# Side-chain replacements in a nanobody against a Paenibacillus LytTR-type protein

The target is an HTH LytTR-type domain-containing protein from Paenibacillus.

Target sequence: MALLSVTKDVGGKSGITNIEIGDILMLSYSKSIDRVLVHTAETIYYTIGTLTFWNEVLNNSGHNFSLVDRSNSLNLDKVVILDPTFKVAYFESNITPKSKRCIIAGYRFNEVKKSLNLINPGISIQEGY

Starting nanobody, numbered sequentially along the chain: QVQLVESGGGSVQAGGSLRLSCAASGNTDGLAIMGWFRQGPGKEREGVASIFTDDGGAYYTDSVKGRFTISQDNAKNTIYLQMNSLKPEDTAMYFCAGKFSTSHPGRGGRGGLYWGRGTQVTVSS

Co-folded model of the target and the binder:
Amino acid sequence: MALLSVTKDVGGKSGITNIEIGDILMLSYSKSIDRVLVHTAETIYYTIGTLTFWNEVLNNSGHNFSLVDRSNSLNLDKVVILDPTFKVAYFESNITPKSKRCIIAGYRFNEVKKSLNLINPGISIQEGY
Amino acid sequence: QVQLVESGGGSVQAGGSLRLSCAASGNTDGLAIMGWFRQGPGKEREGVASIFTDDGGAYYTDSVKGRFTISQDNAKNTIYLQMNSLKPEDTAMYFCAGKFSTSHPGRGGRGGLYWGRGTQVTVSS
């Protein structure tokens, strides 16, 4: 059980909070606050650095994160639904307008889809008209 | 049921502007994402821009960044595509699409996906 030390706020006033790496759904980068946002099902946490750095750290620690565009790194093990029309990954089966989501750049989509099929064979690809 | 109706298409000279509208009507509860797609002559349909209804997060394909702007009016369940600096390569049938939450039974589309009938945009050189 691997832990990551993060903060509950941008400035670090809440101190250190330890989270399970397996609970991380995705990472995003916010230019306006210069922070990596660490997304879980419950809330968003913060750390410093770059998506590239954290992507390397997490993958070299036995996890499956993919840089799916310039601002997002996706935990491939946590994807439940992949939407091929809007190129969006979701982390739960009962999607609502407020569901956490991760946009995948168009040029990355086929590669990400192939990776998901290899490591997460239970994924649902939702196509429809 | 849900209907998506596009408007605002037409013909313009290169460098011109057009504004597309797409209104969603009927039972729009659970509408999560809307977007614009286009299909040019002899080409496959491709995504142009999309917007999430909850926070207005907007996403664009690379070829339109800086020229097109997607926006929404949630009170009217309507999205817009402001297309500036139009090029002949932008000539296509433009389609509106909307995806509803999977928790709303009876939505008609597989996975809650609905398409408009399209509006033609023609850009002459």
């Amino acid at each position: 059980m691997a832990l990551l030390s993060v903060t509950k706020d941008v400035g670090g006033k809440s101190g250190i909070t330890n989270i399970e790496i397996g609970d991380i759904l995705m990472l995003s980068y916010s230019k306006s606050i210069d922070r990596v946002l660490v997304h879980t099902a419950e809330t968003i946490y913060y750390t410093i650095g770059t998506l590239t750095f954290w992507n390397e750290v997490l993958n070299n620690s036995g996890h499956n994160f993919s840089l799916v565009d310039r601002s997002n790194s996706l935990n491939l093990d946590k994807v439940v639904i992949l939407d091929p029309t809007f190129k969006v990954a979701y982390f739960e089966s009962n999607i609502t307008p407020k569901s956490k989501r991760c946009i995948i750049a168009g040029y990355r989509f086929n590669e990400v889809k192939k990776s998901l099929n290899l490591i997460n064979p239970g994924i649902s690809i939702q196509e429809g008209y | 049921q849900v209907q998506l109706v596009e408007s605002g298409g037409g013909s313009v000279q290169a460098g011109g502007s057009l504004r597309l509208s797409c209104a969603a009507s009927g039972n729009t509860d659970g509408l999560a994402i809307m977007g614009w797609f286009r299909q040019g002559p002899g080409k496959e349909r491709e995504g142009v821009a999309s917007i999430f209804t909850d926070d207005g997060g907007a996403y664009y394909t690379d070829s339109v960044k800086g020229r097109f702007t997607i926006s929404q009016d949630n009170a009217k369940n309507t999205i817009y595509l402001q297309m500036n600096s139009l090029k002949p390569e932008d000539t296509a049938m433009y389609f509106c699409a909307g995806k509803f939450s999977t928790s709303h039974p009876g939505r008609g589309g597989r996975g809650g996906l609905y398409w408009g009938r399209g509006t033609q945009v023609t850009v002459s050189s």

All structures and effects on binding described here are computational predictions, not measurements.

## CDR3 and the target surface around T85

The first variant combines A32->D in CDR1 with L113->Q in CDR3, and predicted affinity falls sharply. In the parent, the best design so far, A32 rests against target P97 and L113 against target T85 and G128. The variant cannot be placed reliably on the target. Polar groups may suit these contacts poorly, but either replacement could be responsible.

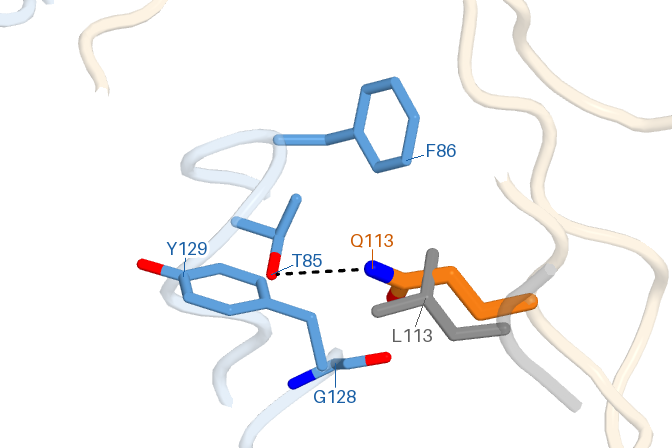
L113->Q beside target T85, F86, G128 and Y129, with the old side chain gray, the new one orange and target residues blue. Only one of the repeated predictions is pictured each time, with dashes for its possible hydrogen bonds; some don't hold up in repeat predictions, and the text doesn't count them.

Pairing I33->L in CDR1 with L113->A is expected to reduce affinity greatly. The parent's I33 lies against target F86, and the variant has no dependable bound model. Leucine branches differently from isoleucine and alanine is much shorter than leucine, so shape may matter even when both positions stay nonpolar.

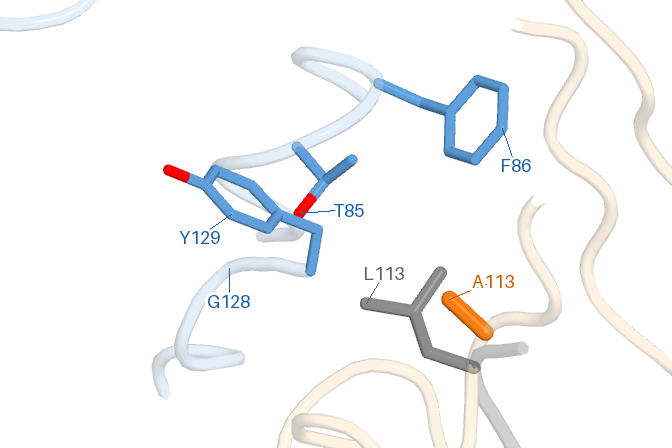
L113->A near target T85, F86, G128 and Y129.

With the CDR3 replacements R110->H and L113->M, the nanobody is expected to be a far weaker binder. R110 only grazes target E127, G128 and Y129, which makes the more closely engaged L113 the likelier cause. Methionine is similarly hydrophobic, however, and the binding geometry is too uncertain to settle the matter.

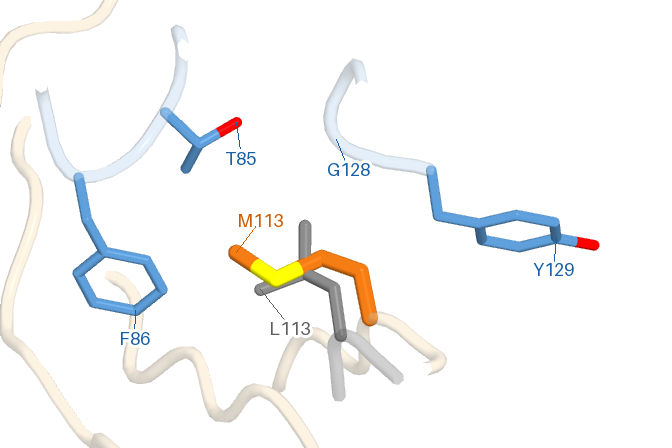
L113->M alongside target T85, F86, G128 and Y129.

Together, G35->L, A97->L and L113->H are predicted to impair binding severely, again leaving no credible complex. G35 in CDR1 and A97 in CDR3 are small residues that just reach target F86. Leucines could crowd that ring or the nanobody's own core, although the loss of L113 is an equally possible cause.

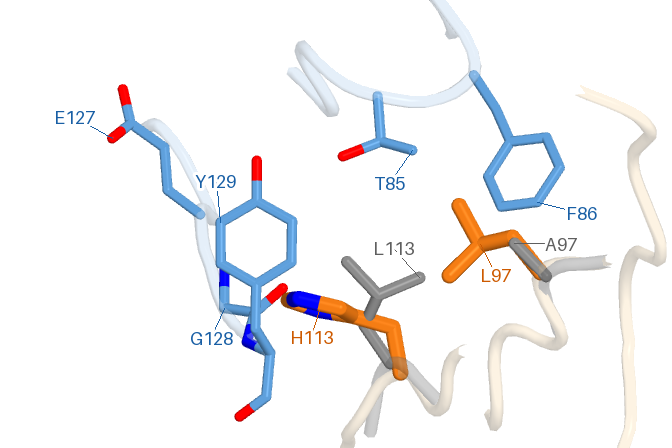
L113->H and A97->L laid onto the earlier design's pose, with target T85, F86, G128 and Y129.

R110->K alone is predicted to be neutral. Lysine keeps the positive charge and brushes only target Y129, so arginine's faint contacts with target E127 and G128 seem dispensable. The starting design remains the parent.

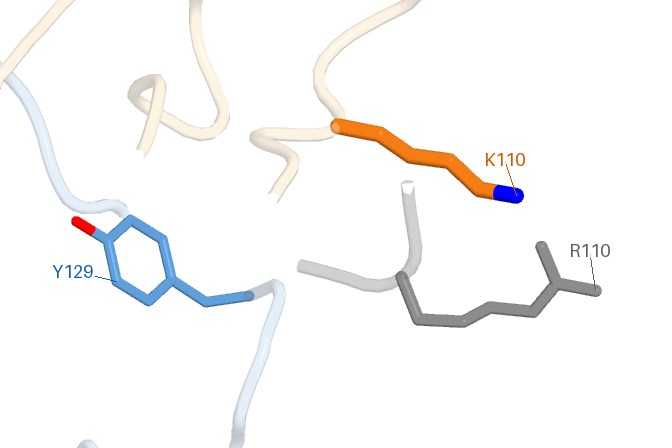
R110->K near target Y129, with the old binder laid onto the new pose.

## CDR2 and the target surface from P97 to I103

Combining Y59->E in CDR2 with G98->P and G109->D in CDR3 is predicted to be strongly deleterious. In the parent, Y59 covers target I103, G98 skims target F86 and G109 makes no lasting contact. No reliable arrangement emerges for the variant. Glutamate would put a charge against a hydrocarbon side chain, while replacing the glycines could distort CDR3.

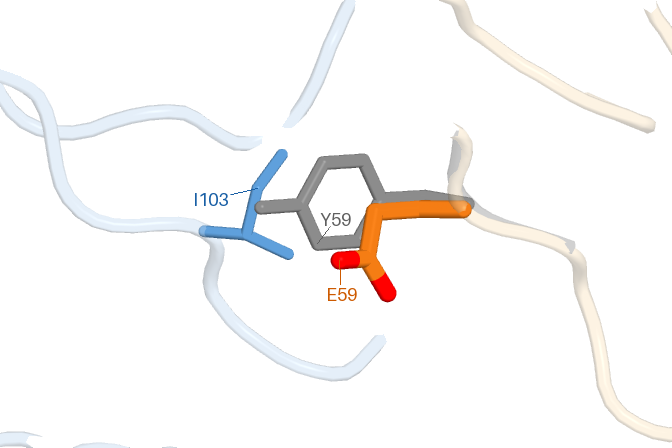
Y59->E laid onto the earlier design's pose beside target I103.

The set G30->N, S50->T and D54->F is expected to enhance affinity. In CDR2, F54 gives up the aspartate's salt bridge to target R101 and lies against target P97 and K98, whose ring and aliphatic stem suit an aromatic partner. Position 50 moves its contact from target F86 to I103, while position 30 in CDR1 stays marginal to target P97. The gain may come from nonpolar contact, with the nanobody's D55 still pairing with target R101, but no replacement is tested alone. All three enter the new parent.

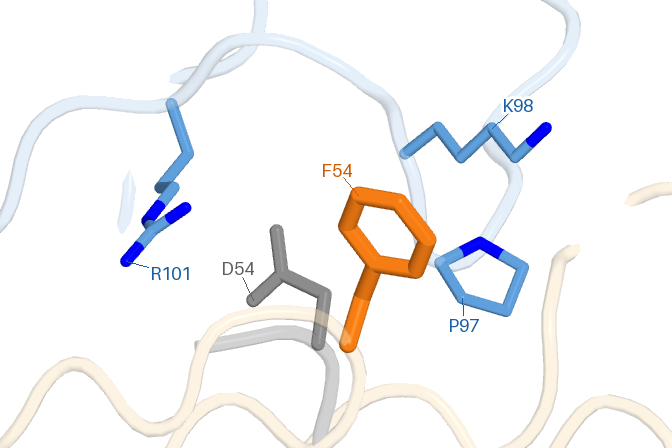
D54->F with target P97, K98 and R101.

Predicted affinity drops steeply when F52->Y and T53->F are made in CDR2. The parent's F52 sits among target V88, R101 and I103, and T53 only nears target P97. An added hydroxyl or a second ring might not fit here, but the variant gives no trustworthy complex to distinguish these possibilities.

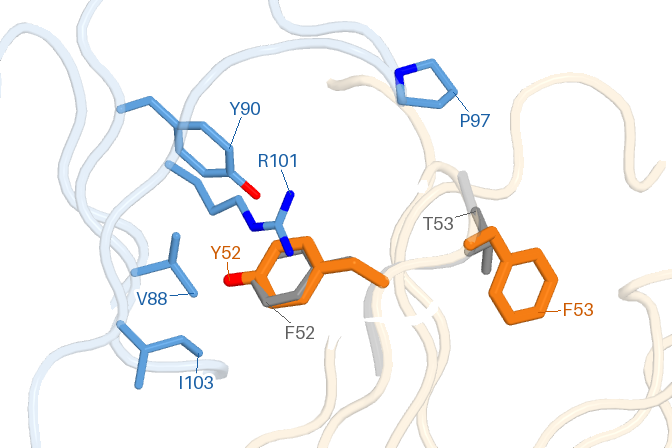
F52->Y and T53->F laid onto the earlier design's pose, with target V88, P97, R101 and I103.

L31->F with Y59->W is expected to leave affinity essentially unchanged. Position 31 in CDR1 loses its slight contact with target P97, while tryptophan covers target I103 as tyrosine did. Elsewhere, the nanobody's K99 reaches target G128 and its T50 leaves target I103. Either aromatic residue appears acceptable at position 59, and the parent is retained.

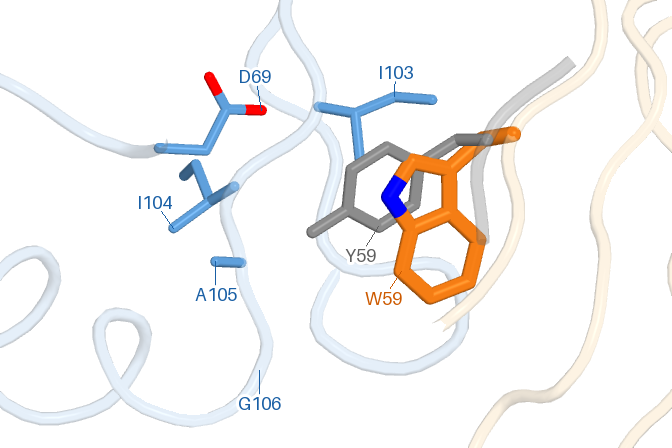
Y59->W beside target I103, I104, A105 and G106.

A variant carrying A32->L, T50->D and D55->P is expected to be a weaker binder. L32 extends the alanine's contact with target P97 to I95 and T96, and the backbone of the nanobody's F54 gains a hydrogen bond to target R101. However, P55 loses the salt bridge to that arginine, and D50 leaves target I103 to set a carboxylate against target F86. These costs plausibly outweigh the added contacts, and the variant is dropped.

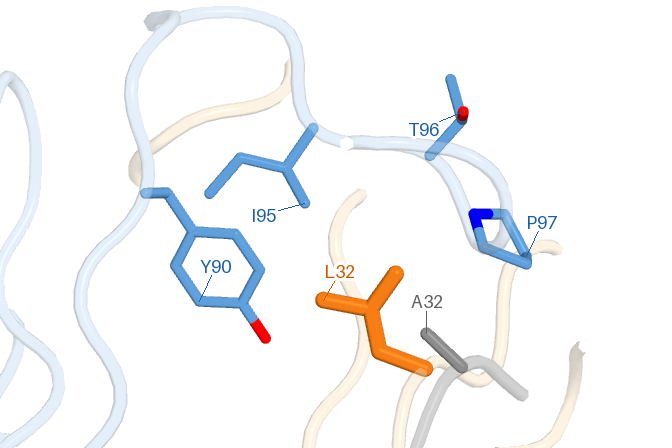
A32->L with target Y90, I95, T96 and P97.

## CDR3 at target D83 and Q126

The single CDR3 replacement K99->R is predicted to improve binding. Lysine forms a salt bridge with target D83 and leans on target F86. Arginine gives up the F86 contact but keeps the bridge, lies against target D83 and Q126, and hydrogen-bonds to Q126 and the backbone of target E127. The framework residue W115 also gains contact with target Y129. The broad guanidinium group probably helps by serving several acceptors at once, and R99 is carried forward.

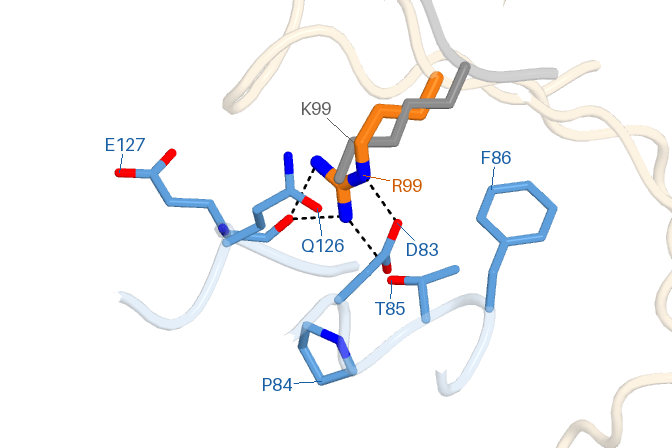
K99->R among target D83, F86, Q126 and E127.

G35->R with R99->I is expected to reduce affinity drastically, and the complex can no longer be modelled with confidence. Isoleucine can supply neither the salt bridge to target D83 nor the arginine's side-chain hydrogen bonds. Position 35, beside target F86, may also lack room for a large residue, as with leucine earlier.

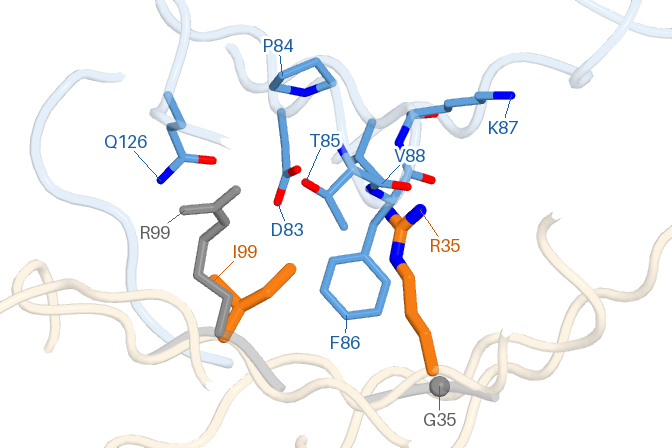
R99->I and G35->R laid onto the earlier design's pose, with target D83, F86 and Q126.

Predicted affinity rises with A32->V and R107->Y. Valine reaches target I95 and T96 as well as P97, and Y107 in CDR3 hydrogen-bonds to target Q126, whereas the arginine had no stable partner. Either could contribute. Leucine made the same contacts at position 32 in a variant predicted to be weaker, so those contacts alone do not ensure a gain. Both replacements join the parent.

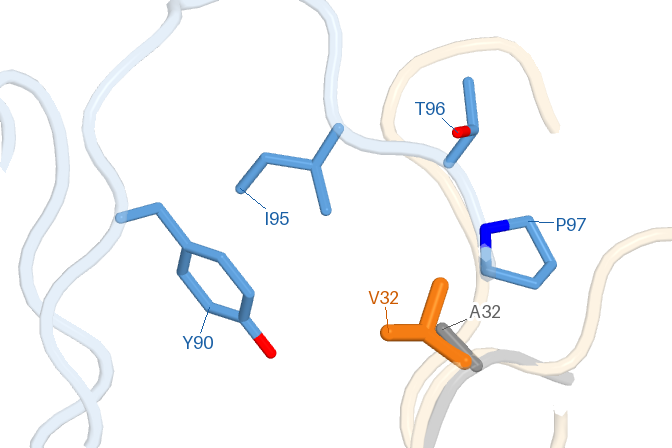
A32->V with target Y90, I95, T96 and P97.

## CDR1 and CDR3 around target F86 and Y129

L113->K on its own is predicted to be deleterious. The parent's leucine lies against target T85, G128 and Y129. Lysine keeps contact with T85 and hydrogen-bonds to it, and it also touches target F86, forms a salt bridge with target D83 and bonds to the backbone of target Q126. Meanwhile, the nanobody's R99 shifts toward target F86, losing its close fit against D83 and Q126 and its bond to the target E127 backbone. The lysine seems to compete with R99 while abandoning the leucine's contacts with target G128 and Y129. The parent keeps L113.

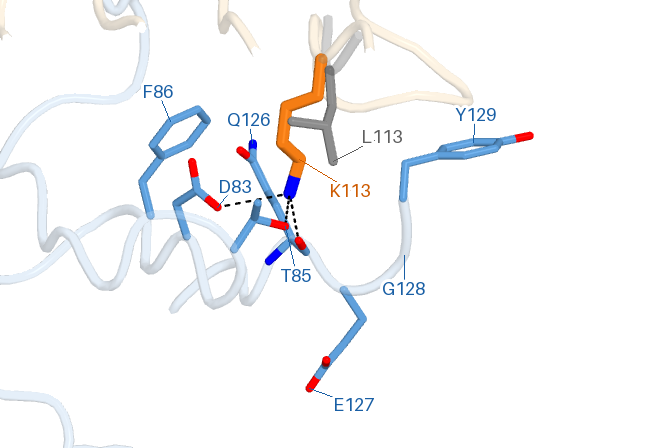
L113->K among target D83, T85, F86, Q126, G128 and Y129.

M34->K in CDR1 is expected to have no appreciable effect on affinity. Both residues make only glancing contact with target F86, which suggests that this side chain contributes little to the interface. The replacement is not adopted.

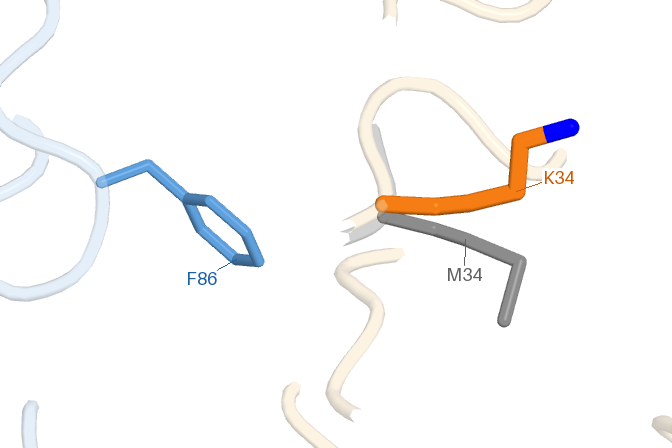
M34->K near target F86.

Combining I33->D with L113->K is predicted to impair binding heavily. The nanobody shifts on the target: D33 trades the isoleucine's contact with target F86 for hydrogen bonds to target Y129, and K113 retains only Y129 of the leucine's partners. The nanobody's F37 moves from target T85 to Y129, its F52 moves from target V88 to Y90, and its D62 loses a salt bridge to target R70. Because L113->K alone costs less, the extra loss points to I33->D, probably through removal of nonpolar cover from target F86.

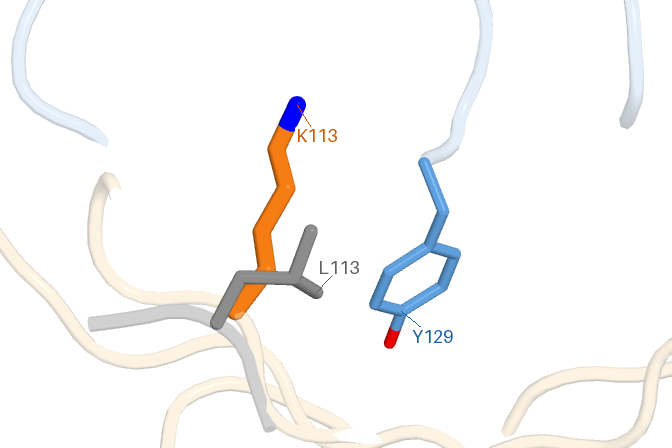
L113->K beside target Y129, with the old binder laid onto the new pose.

## The interface as a whole

The best design carries G30->N, A32->V, S50->T, D54->F, K99->R and R107->Y. Its interface is modelled with confidence, and it is expected to be a much stronger binder than the starting nanobody.

Final sequence: QVQLVESGGGSVQAGGSLRLSCAASGNTDNLVIMGWFRQGPGKEREGVATIFTFDGGAYYTDSVKGRFTISQDNAKNTIYLQMNSLKPEDTAMYFCAGRFSTSHPGYGGRGGLYWGRGTQVTVSS

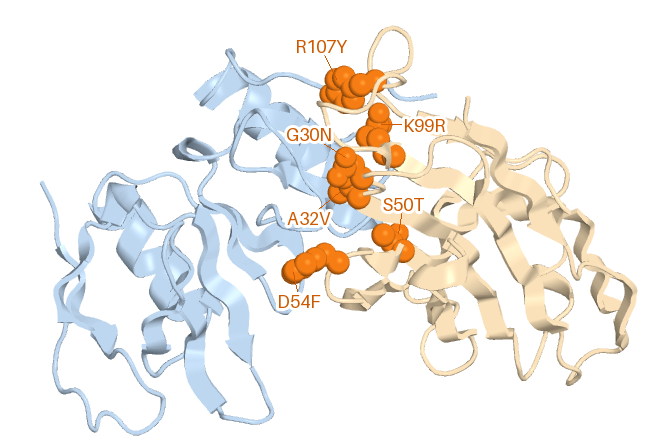
The final complex, with the target pale blue, the binder pale orange and side chains that differ from the start as orange spheres.

The predictions favor nonpolar cover for target T85, F86 and Y129, supplied by the nanobody's I33, F37, L113 and W115. They also favor a small hydrophobic residue such as V32 against target I95 to P97, and aromatic rings along CDR2: F52 at target V88 and R101, F54 at target P97 and K98, and tyrosine or tryptophan at position 59 over target I103, beside the nanobody's T50. Much of this evidence comes from combined replacements or unchanged contacts.

The clearest polar preference is arginine at position 99, facing target D83, Q126 and E127. The favored design also pairs D55 with target R101 and D62 with target R70, and makes hydrogen bonds from Y107 to target Q126 and from T102 to target N94 and I95.

The predictions disfavor lysine at position 113 and aspartate at position 33, and no variant lacking L113 matches its parent. Less certainly, they argue against bulk at positions 35 and 97, changes to F52 and T53, and loss of the charges at 55 and 99. New polar contacts appear most useful when they leave the existing nonpolar cover and the R99 network intact.